The target is the quinol monooxygenase YgiN, from Bacteroidota.

Target sequence: MQSTNNISLTAEIKILPGFEKEVLASAEMVWIATRKEIGCEAFLFNMKKEEPHVIVFFEVFKSQADFDAHVGFDHTVTFINFLKGKVVGDGPSLTFLNQYKD

Starting binder sequence: MSEREREKERELERVKKQRAAMVEVLPEDKEVFARAVRSGDVTDPESIRELNQLLDAFVREIEKLDERFEEVRRRN

Structure prediction before any mutation:
């Protein structure tokens, strides 16, 4: 199973009660930076319609190397550390996708 | 120009472009933080410190890109 270039995924963040506003603030801050990474093609910030405490980021990176760079940026690492104790599983739940059509 | 020289030039341009993008968004991130504190959305002192650490991470990323630029520029 092989993507030609793009790394496509969703990141789901289920916010624990009482942490909604601070997690949303931190998520907005990281979204602002990530959508401008040279290797980022898309970084869409969504909430589930029927579960408004659940963030879903839809993410597309130009290559595996670009995704690896994203994971290593200080803003990403700091955001992930911020989530500890505030969200289910202490971080995002990732689902990697194969792009069917673009 | 050799393939190695072209690769070096592409890397320098990529680093410069990434740095410019990070600098461009920093004021927007500072405003998100300031608004969250000012509105009372985030009041816990530890949470405020942690969000400020995220702003510091953006600054650190810019500094690392400056270092990377110089590292690549100085290669034979």
């Amino acid at each position: 199973m092989q993507s030609t270039n793009n790394i496509s995924l969703t990141a789901e963040i289920k916010i624990l009660p009482g942490f909604e506003k601070e997690v949303l603030a931190s998520a907005e801050m990281v979204w602002i930076a990530t959508r401008k990474e040279i290797g980022c093609e898309a970084f869409l910030f969504n909430m589930k319609k029927e579960e408004p405490h659940v963030i879903v980021f839809f993410e597309v990176f130009k290559s595996q190397a670009d995704f690896d760079a994203h994971v290593g940026f200080d803003h990403t690492v700091t955001f992930i550390n911020f989530l500890k104790g505030k969200v289910v599983g202490d971080g995002p739940s990732l689902t990697f996708l194969n792009q069917y059509k673009d | 120009m050799s393939e190695r020289e072209r690769e070096k030039e592409r890397e320098l341009e990529r680093v410069k472009k990434q740095r410019a993008a990070m600098v461009e968004v920093l004021p927007e991130d500072k405003e998100v933080f300031a608004r969250a504190v000012r509105s009372g959305d985030v009041t816990d002192p530890e949470s405020i410190r942690e969000l400020n650490q995220l702003l510091d991470a953006f600054v650190r990323e810019i500094e690392k890109l400056d270092e990377r630029f110089e590292e690549v520029r100085r290669r034979n």

Every structure and binding outcome here comes from prediction, and none has been measured.

What does V25L, in the binder's first helix, do to the starting design? Predicted binding is greatly reduced. Leucine rests against the target's I32 and K36, just as valine does, while a salt bridge elsewhere, from binder R14 to target D66, disappears. The larger side chain may fit this spot poorly, but the contacts give no clear explanation. The starting sequence remains the working design.

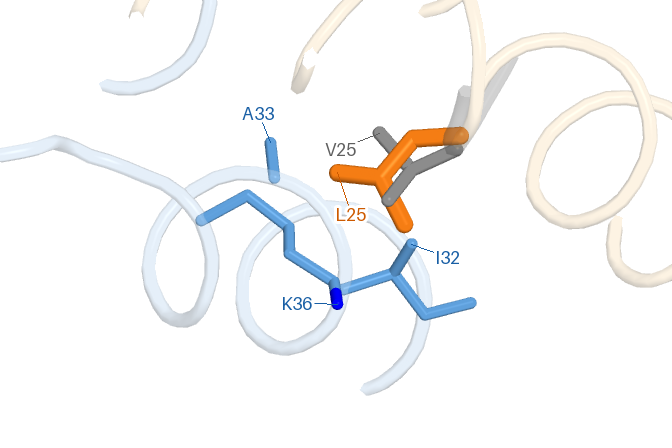
V25L beside target I32, A33 and K36, with the old side chain in gray, the new one in orange and target residues in blue, as in all the close-ups. Here and below, any dashes link polar atoms that lie close in one sampled model; a bond that most other predictions lack is treated as absent in the text.

How does S47L, in the binder's second helix, compare? It scores far below the working design. Serine donates a hydrogen bond to the target's E22, whereas leucine can only lie against that residue. Covering a carboxylate with a hydrocarbon in place of a hydroxyl is probably costly, and a new salt bridge from binder E24 to target K36 does not make up the difference.

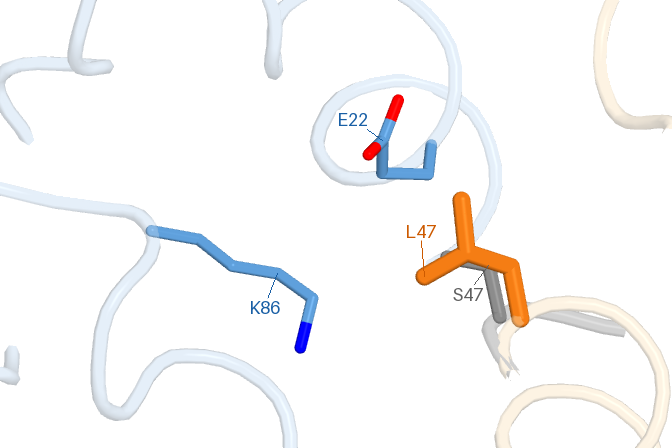
S47L with target E22 and K86.

What happens with E28N in the first helix? Predicted binding is sharply reduced. The binder's E28 touches target I32 and forms a salt bridge with target R35. Asparagine keeps the I32 contact but, being shorter and neutral, gives up the bridge. That is the likeliest cause, although several other contacts also shift.

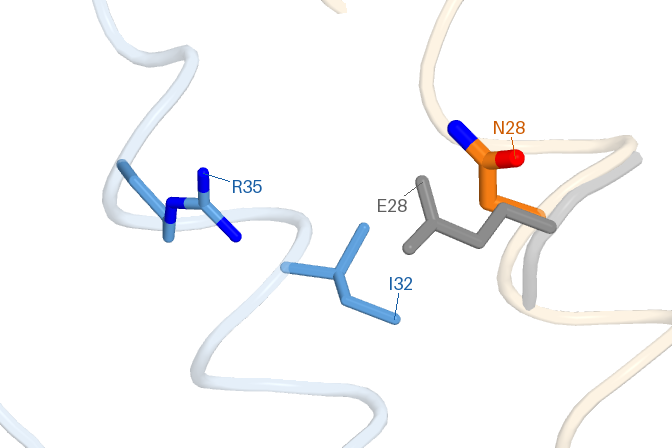
E28N with target I32 and R35.

How does the design fare with Q18F, earlier in the same helix? It scores far below the working design. The binder's glutamine lies against the target loop at E37 and I38 and hydrogen-bonds to the I38 backbone. With phenylalanine, the binder cannot be placed on the target with confidence, so the new contacts are unknown. A bulky ring unable to make that bond plausibly suits the loop poorly.

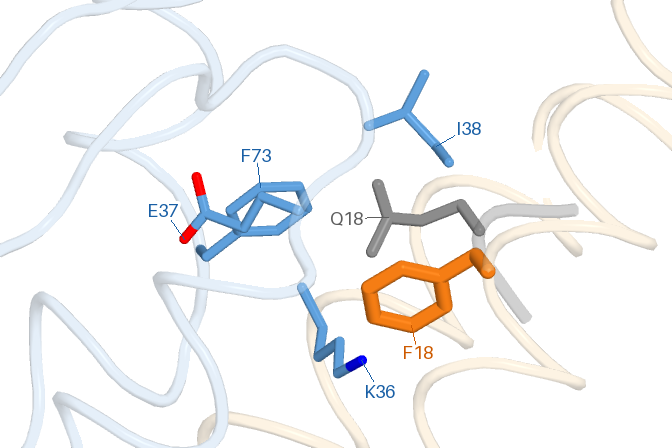
Q18F, laid onto the working design's pose, with target K36, E37, I38 and F73.

What is the effect of F58W in the second helix? Predicted binding is reduced. Phenylalanine sits against the target's M29, A33 and H75. Tryptophan retains A33 and H75 but loses M29, which binder L51 now touches, and the bridge from binder R14 to target D66 also goes. The larger ring seems to sit less comfortably in this patch.

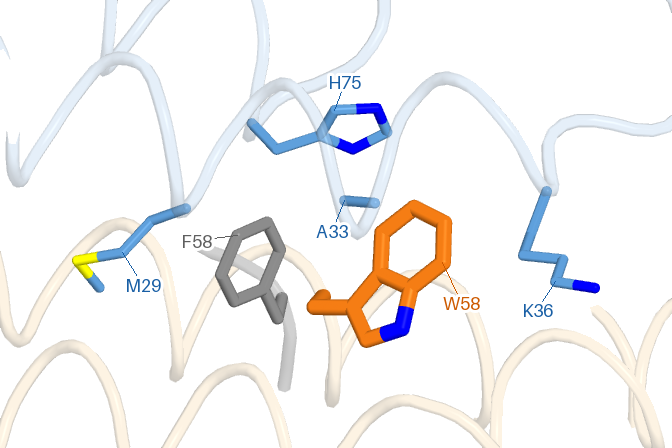
F58W with target M29, A33, K36 and H75.

What about A36E, in the first helix? This design scores well below the working one. The binder's alanine only grazes target A25, and the glutamate version yields no reliable docked structure. A longer, charged side chain may have neither room nor a partner opposite that small nonpolar residue. A light contact does not necessarily mean free space.

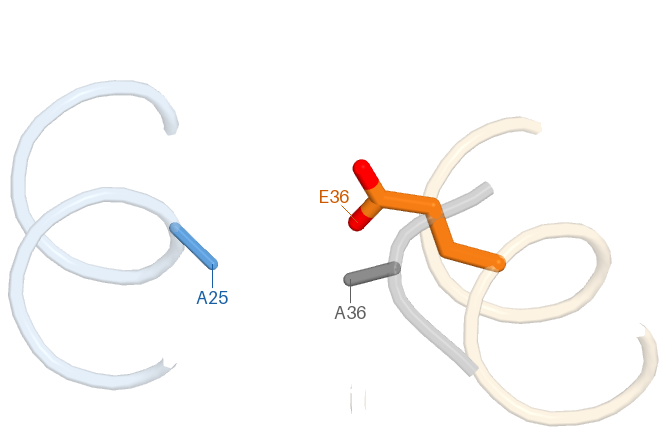
A36E, laid onto the working design's pose, with target A25.

Where does R60G, in the second helix, leave the design? Predicted binding is greatly reduced. The binder's arginine forms a salt bridge with target D74; with glycine, the position of the whole binder becomes uncertain. Glycine removes the charge and also tends to destabilize helices, and either effect could be responsible.

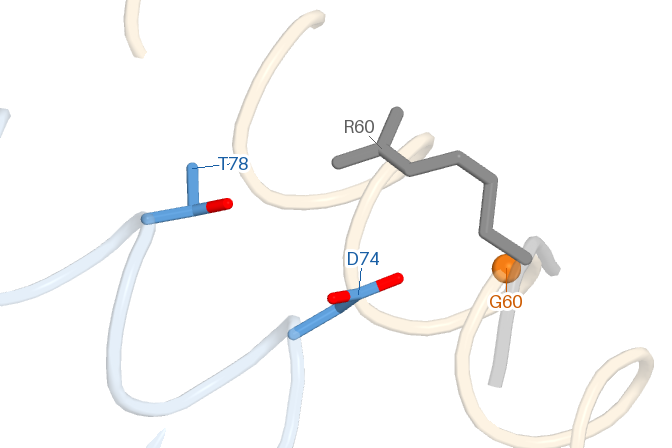
R60G, laid onto the working design's pose, with target D74 and T78.

How does V42Y, in the loop between the binder's helices, turn out? It scores far below the working design. Valine simply touches target E22. Tyrosine lies against both K21 and E22 of the target and hydrogen-bonds to their backbone, so the local contacts look richer and do not explain the result. Elsewhere, binder F33 leaves target M29 and other contacts form, which may mean the ring nudges the binder out of position.

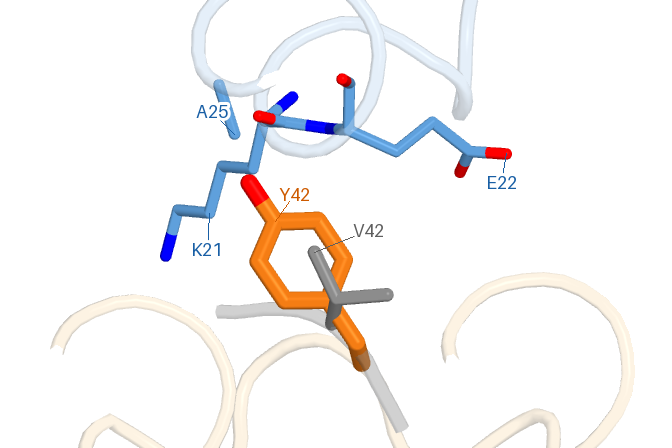
V42Y with target K21, E22 and A25.

What follows from E50V in the second helix? Predicted binding is steeply reduced. The binder's glutamate leans on target F82 and forms a salt bridge with K86, though it also lies near the like-charged target E22. Valine keeps only the F82 contact. The lost bridge appears to outweigh any relief from repulsion, and valine's weaker preference for helices may add to the cost.

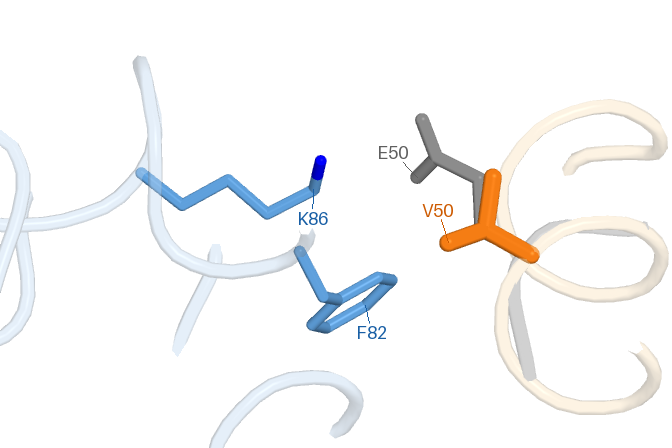
E50V with target F82 and K86.

How does L54R, one turn further along, perform? It lands far below the working design. Leucine nestles among the target's S26, M29, H75, T78 and F79. Arginine keeps M29, T78 and F79 and hydrogen-bonds to S26 and T78, but it leaves H75, and the salt bridge from binder R60 to target D74 is lost. The new hydrogen bonds probably cannot repay the cost of putting a charge into this largely nonpolar site.

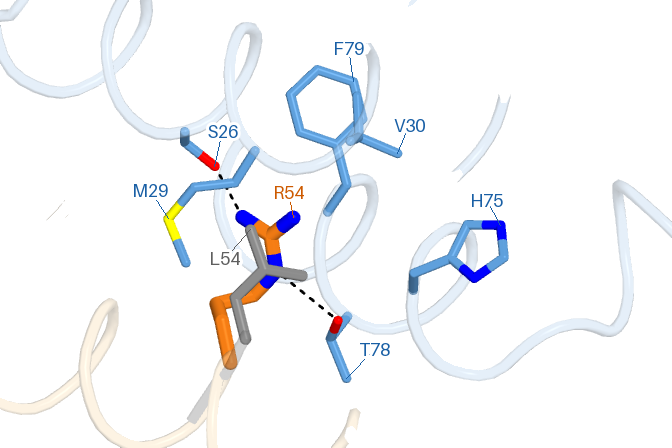
L54R with target S26, M29, V30, H75, T78 and F79.

What does D41N do in the binder's loop? Predicted binding is reduced. Aspartate touches target K21 and forms a salt bridge with it. Asparagine, almost identical in shape, keeps the contact but offers only a neutral hydrogen bond. With little else changing, the negative charge seems to be what helps opposite this lysine.

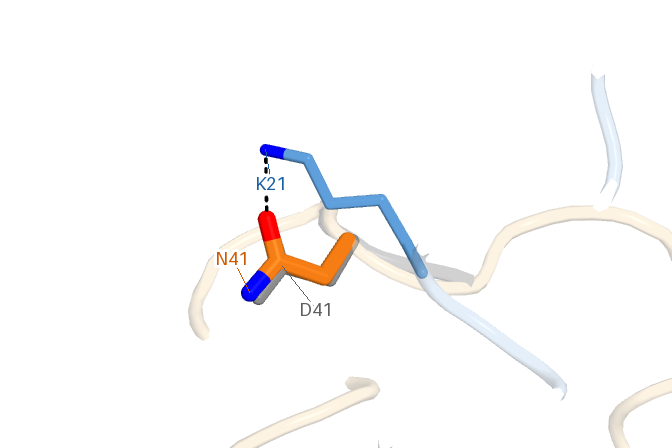
D41N with target K21.

What does D29N do in the first helix? Predicted binding is improved. The binder's aspartate lies against target M29 and I32, nonpolar neighbors that offer its charge no partner. Asparagine keeps both contacts and adds a hydrogen bond to the backbone of target M29. The amide is probably easier to bury, and it can donate a hydrogen bond where a carboxylate cannot. The same swap can thus have opposite effects in different surroundings. D29N is carried into the working design.

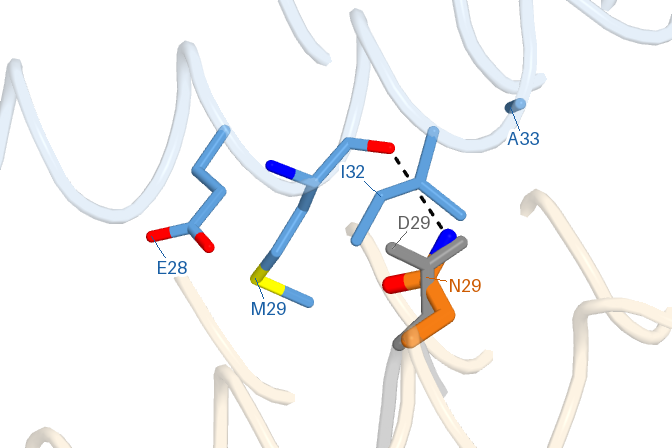
D29N with target E28, M29, I32 and A33.

How does E28R fare on this new background? It scores far below the working design. Arginine still touches target I32, but where the binder's glutamate pairs with target R35, positive charge now faces positive charge. Both E28N and E28R keep the I32 contact and lose the salt bridge, which suggests that this position needs its acid.

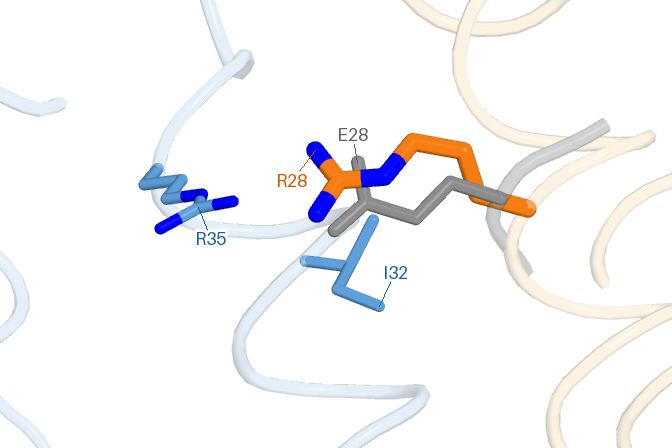
E28R with target I32 and R35.

What comes of K64H in the second helix? Predicted binding is essentially unchanged. Lysine lies against target D74 and forms a salt bridge with it, while histidine makes a hydrogen bond to the same residue. That bond, perhaps helped by new contacts such as binder M22 with target A33, seems an adequate substitute. The working design keeps its lysine.

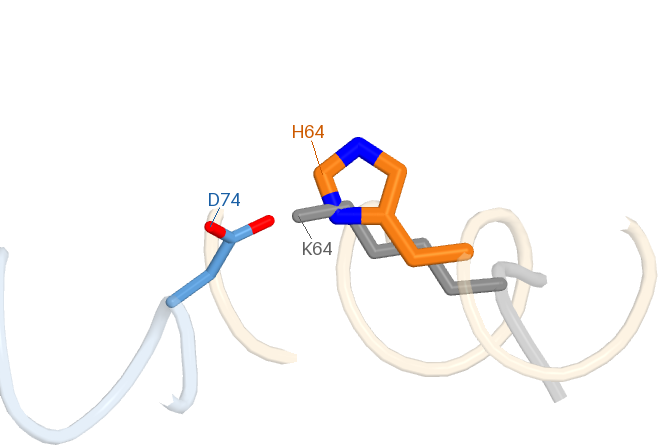
K64H with target D74.

And E61D, in the same helix? It scores above the working design. The binder's glutamate touches target F73 and hydrogen-bonds to the backbone of D74, despite that residue's like charge. Aspartate preserves all of this, packs against D74, and adds hydrogen bonds to the backbone and side chain of target H75. Binder M22 also meets target F73, while binder L54 loses touch with H75. The charge is the same, so the shorter reach probably positions the carboxylate better. E61D joins D29N in the working design.

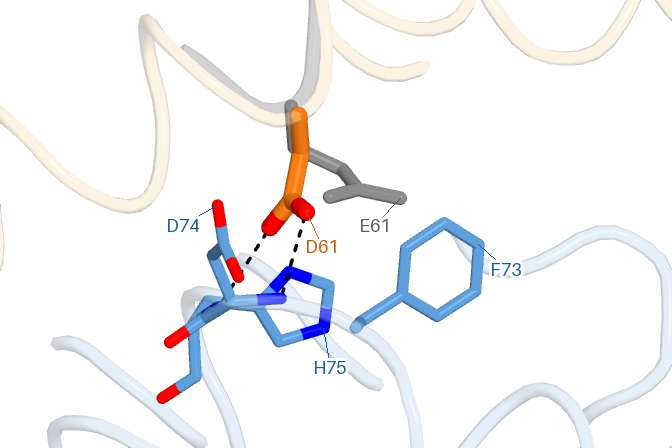
E61D with target F73, D74 and H75.

What is the result of A20E in the first helix? Predicted binding is about the same. Neither alanine nor glutamate makes lasting contact with the target, so the added charge presumably points into solvent. The replacement is not kept.

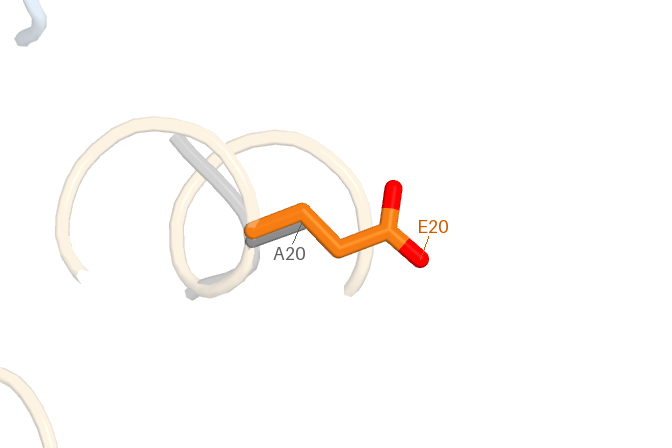
A20E, with no target residue near enough to be drawn.

How does R35K, later in that helix, compare? It scores roughly level with the working design. The binder's arginine forms a salt bridge with target E28, whereas lysine finds no stable partner; elsewhere, binder L54 regains target H75. The bridge apparently contributes little, or its loss is offset. Arginine stays.

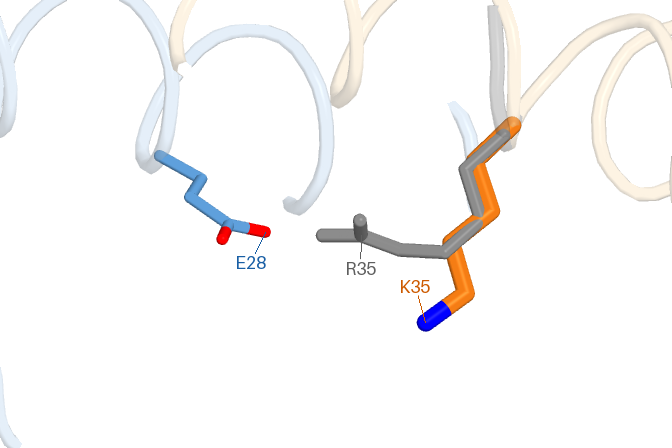
Binder R35K with target E28.

What does R14M, toward the start of the first helix, do? Predicted binding is practically unchanged. Arginine rests on target I38 and forms a salt bridge with D66, while methionine merely brushes I38. This bridge seems dispensable, so its disappearance is unlikely to explain the results of V25L and F58W. The replacement is not carried forward.

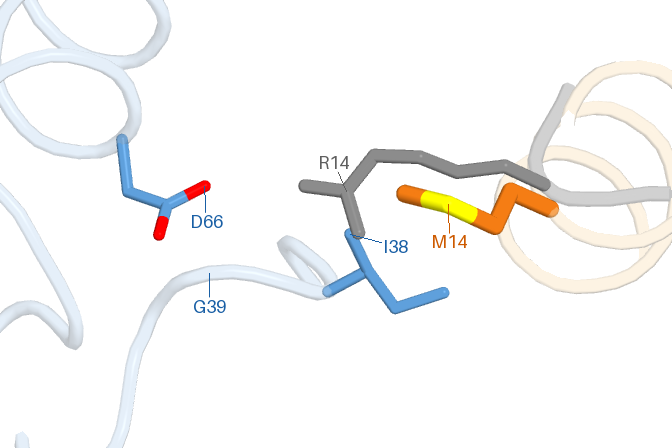
R14M with target I38, G39 and D66.

The best design overall carries D29N + E61D. Its predicted binding is greatly improved over the start, and its interface is modelled with confidence.

Final binder sequence: MSEREREKERELERVKKQRAAMVEVLPENKEVFARAVRSGDVTDPESIRELNQLLDAFVRDIEKLDERFEEVRRRN

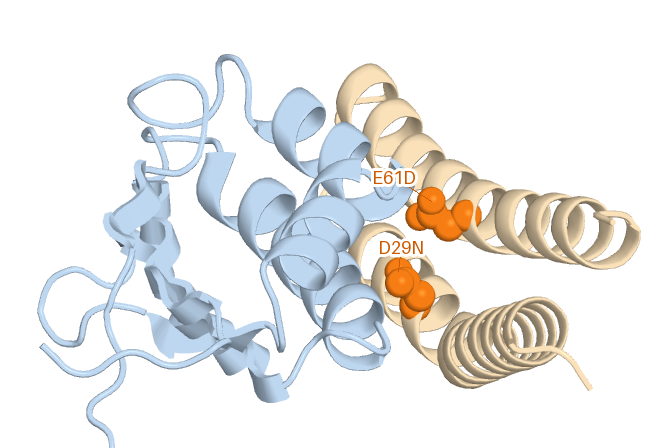
The whole final complex, with the target in pale blue, the binder in pale orange and the side chains that differ from the start as orange spheres.

What does this target want from a binder? The predictions favor close-fitting nonpolar side chains over the surface formed by target M29, I32, A33, H75, T78 and F79, supplied by binder V25, L54 and F58. They disfavor leucine at 25, tryptophan at 58 and a charged arginine at 54. Binder positions 36 and 42 likewise do better with small alanine and valine than with the larger residues tried.

Around that surface, the predictions favor well-placed hydrogen bonds: binder Q18 to the backbone at target I38, N29 to the backbone of target M29, S47 to target E22, and the short acid D61 to target D74 and H75. Hydrophobic replacements at 18 and 47 are best avoided.

The favored charges are acids at binder 28, 41 and 50, facing target R35, K21 and K86, and arginine at binder 60, facing target D74, although only glycine was tried there. The salt bridges from binder 14, 35 and 64 appear more negotiable, and position 20 tolerates an acid. Overall, the predictions favor keeping the nonpolar fit and the key charge pairs, then refining polar contacts through small changes in length or charge.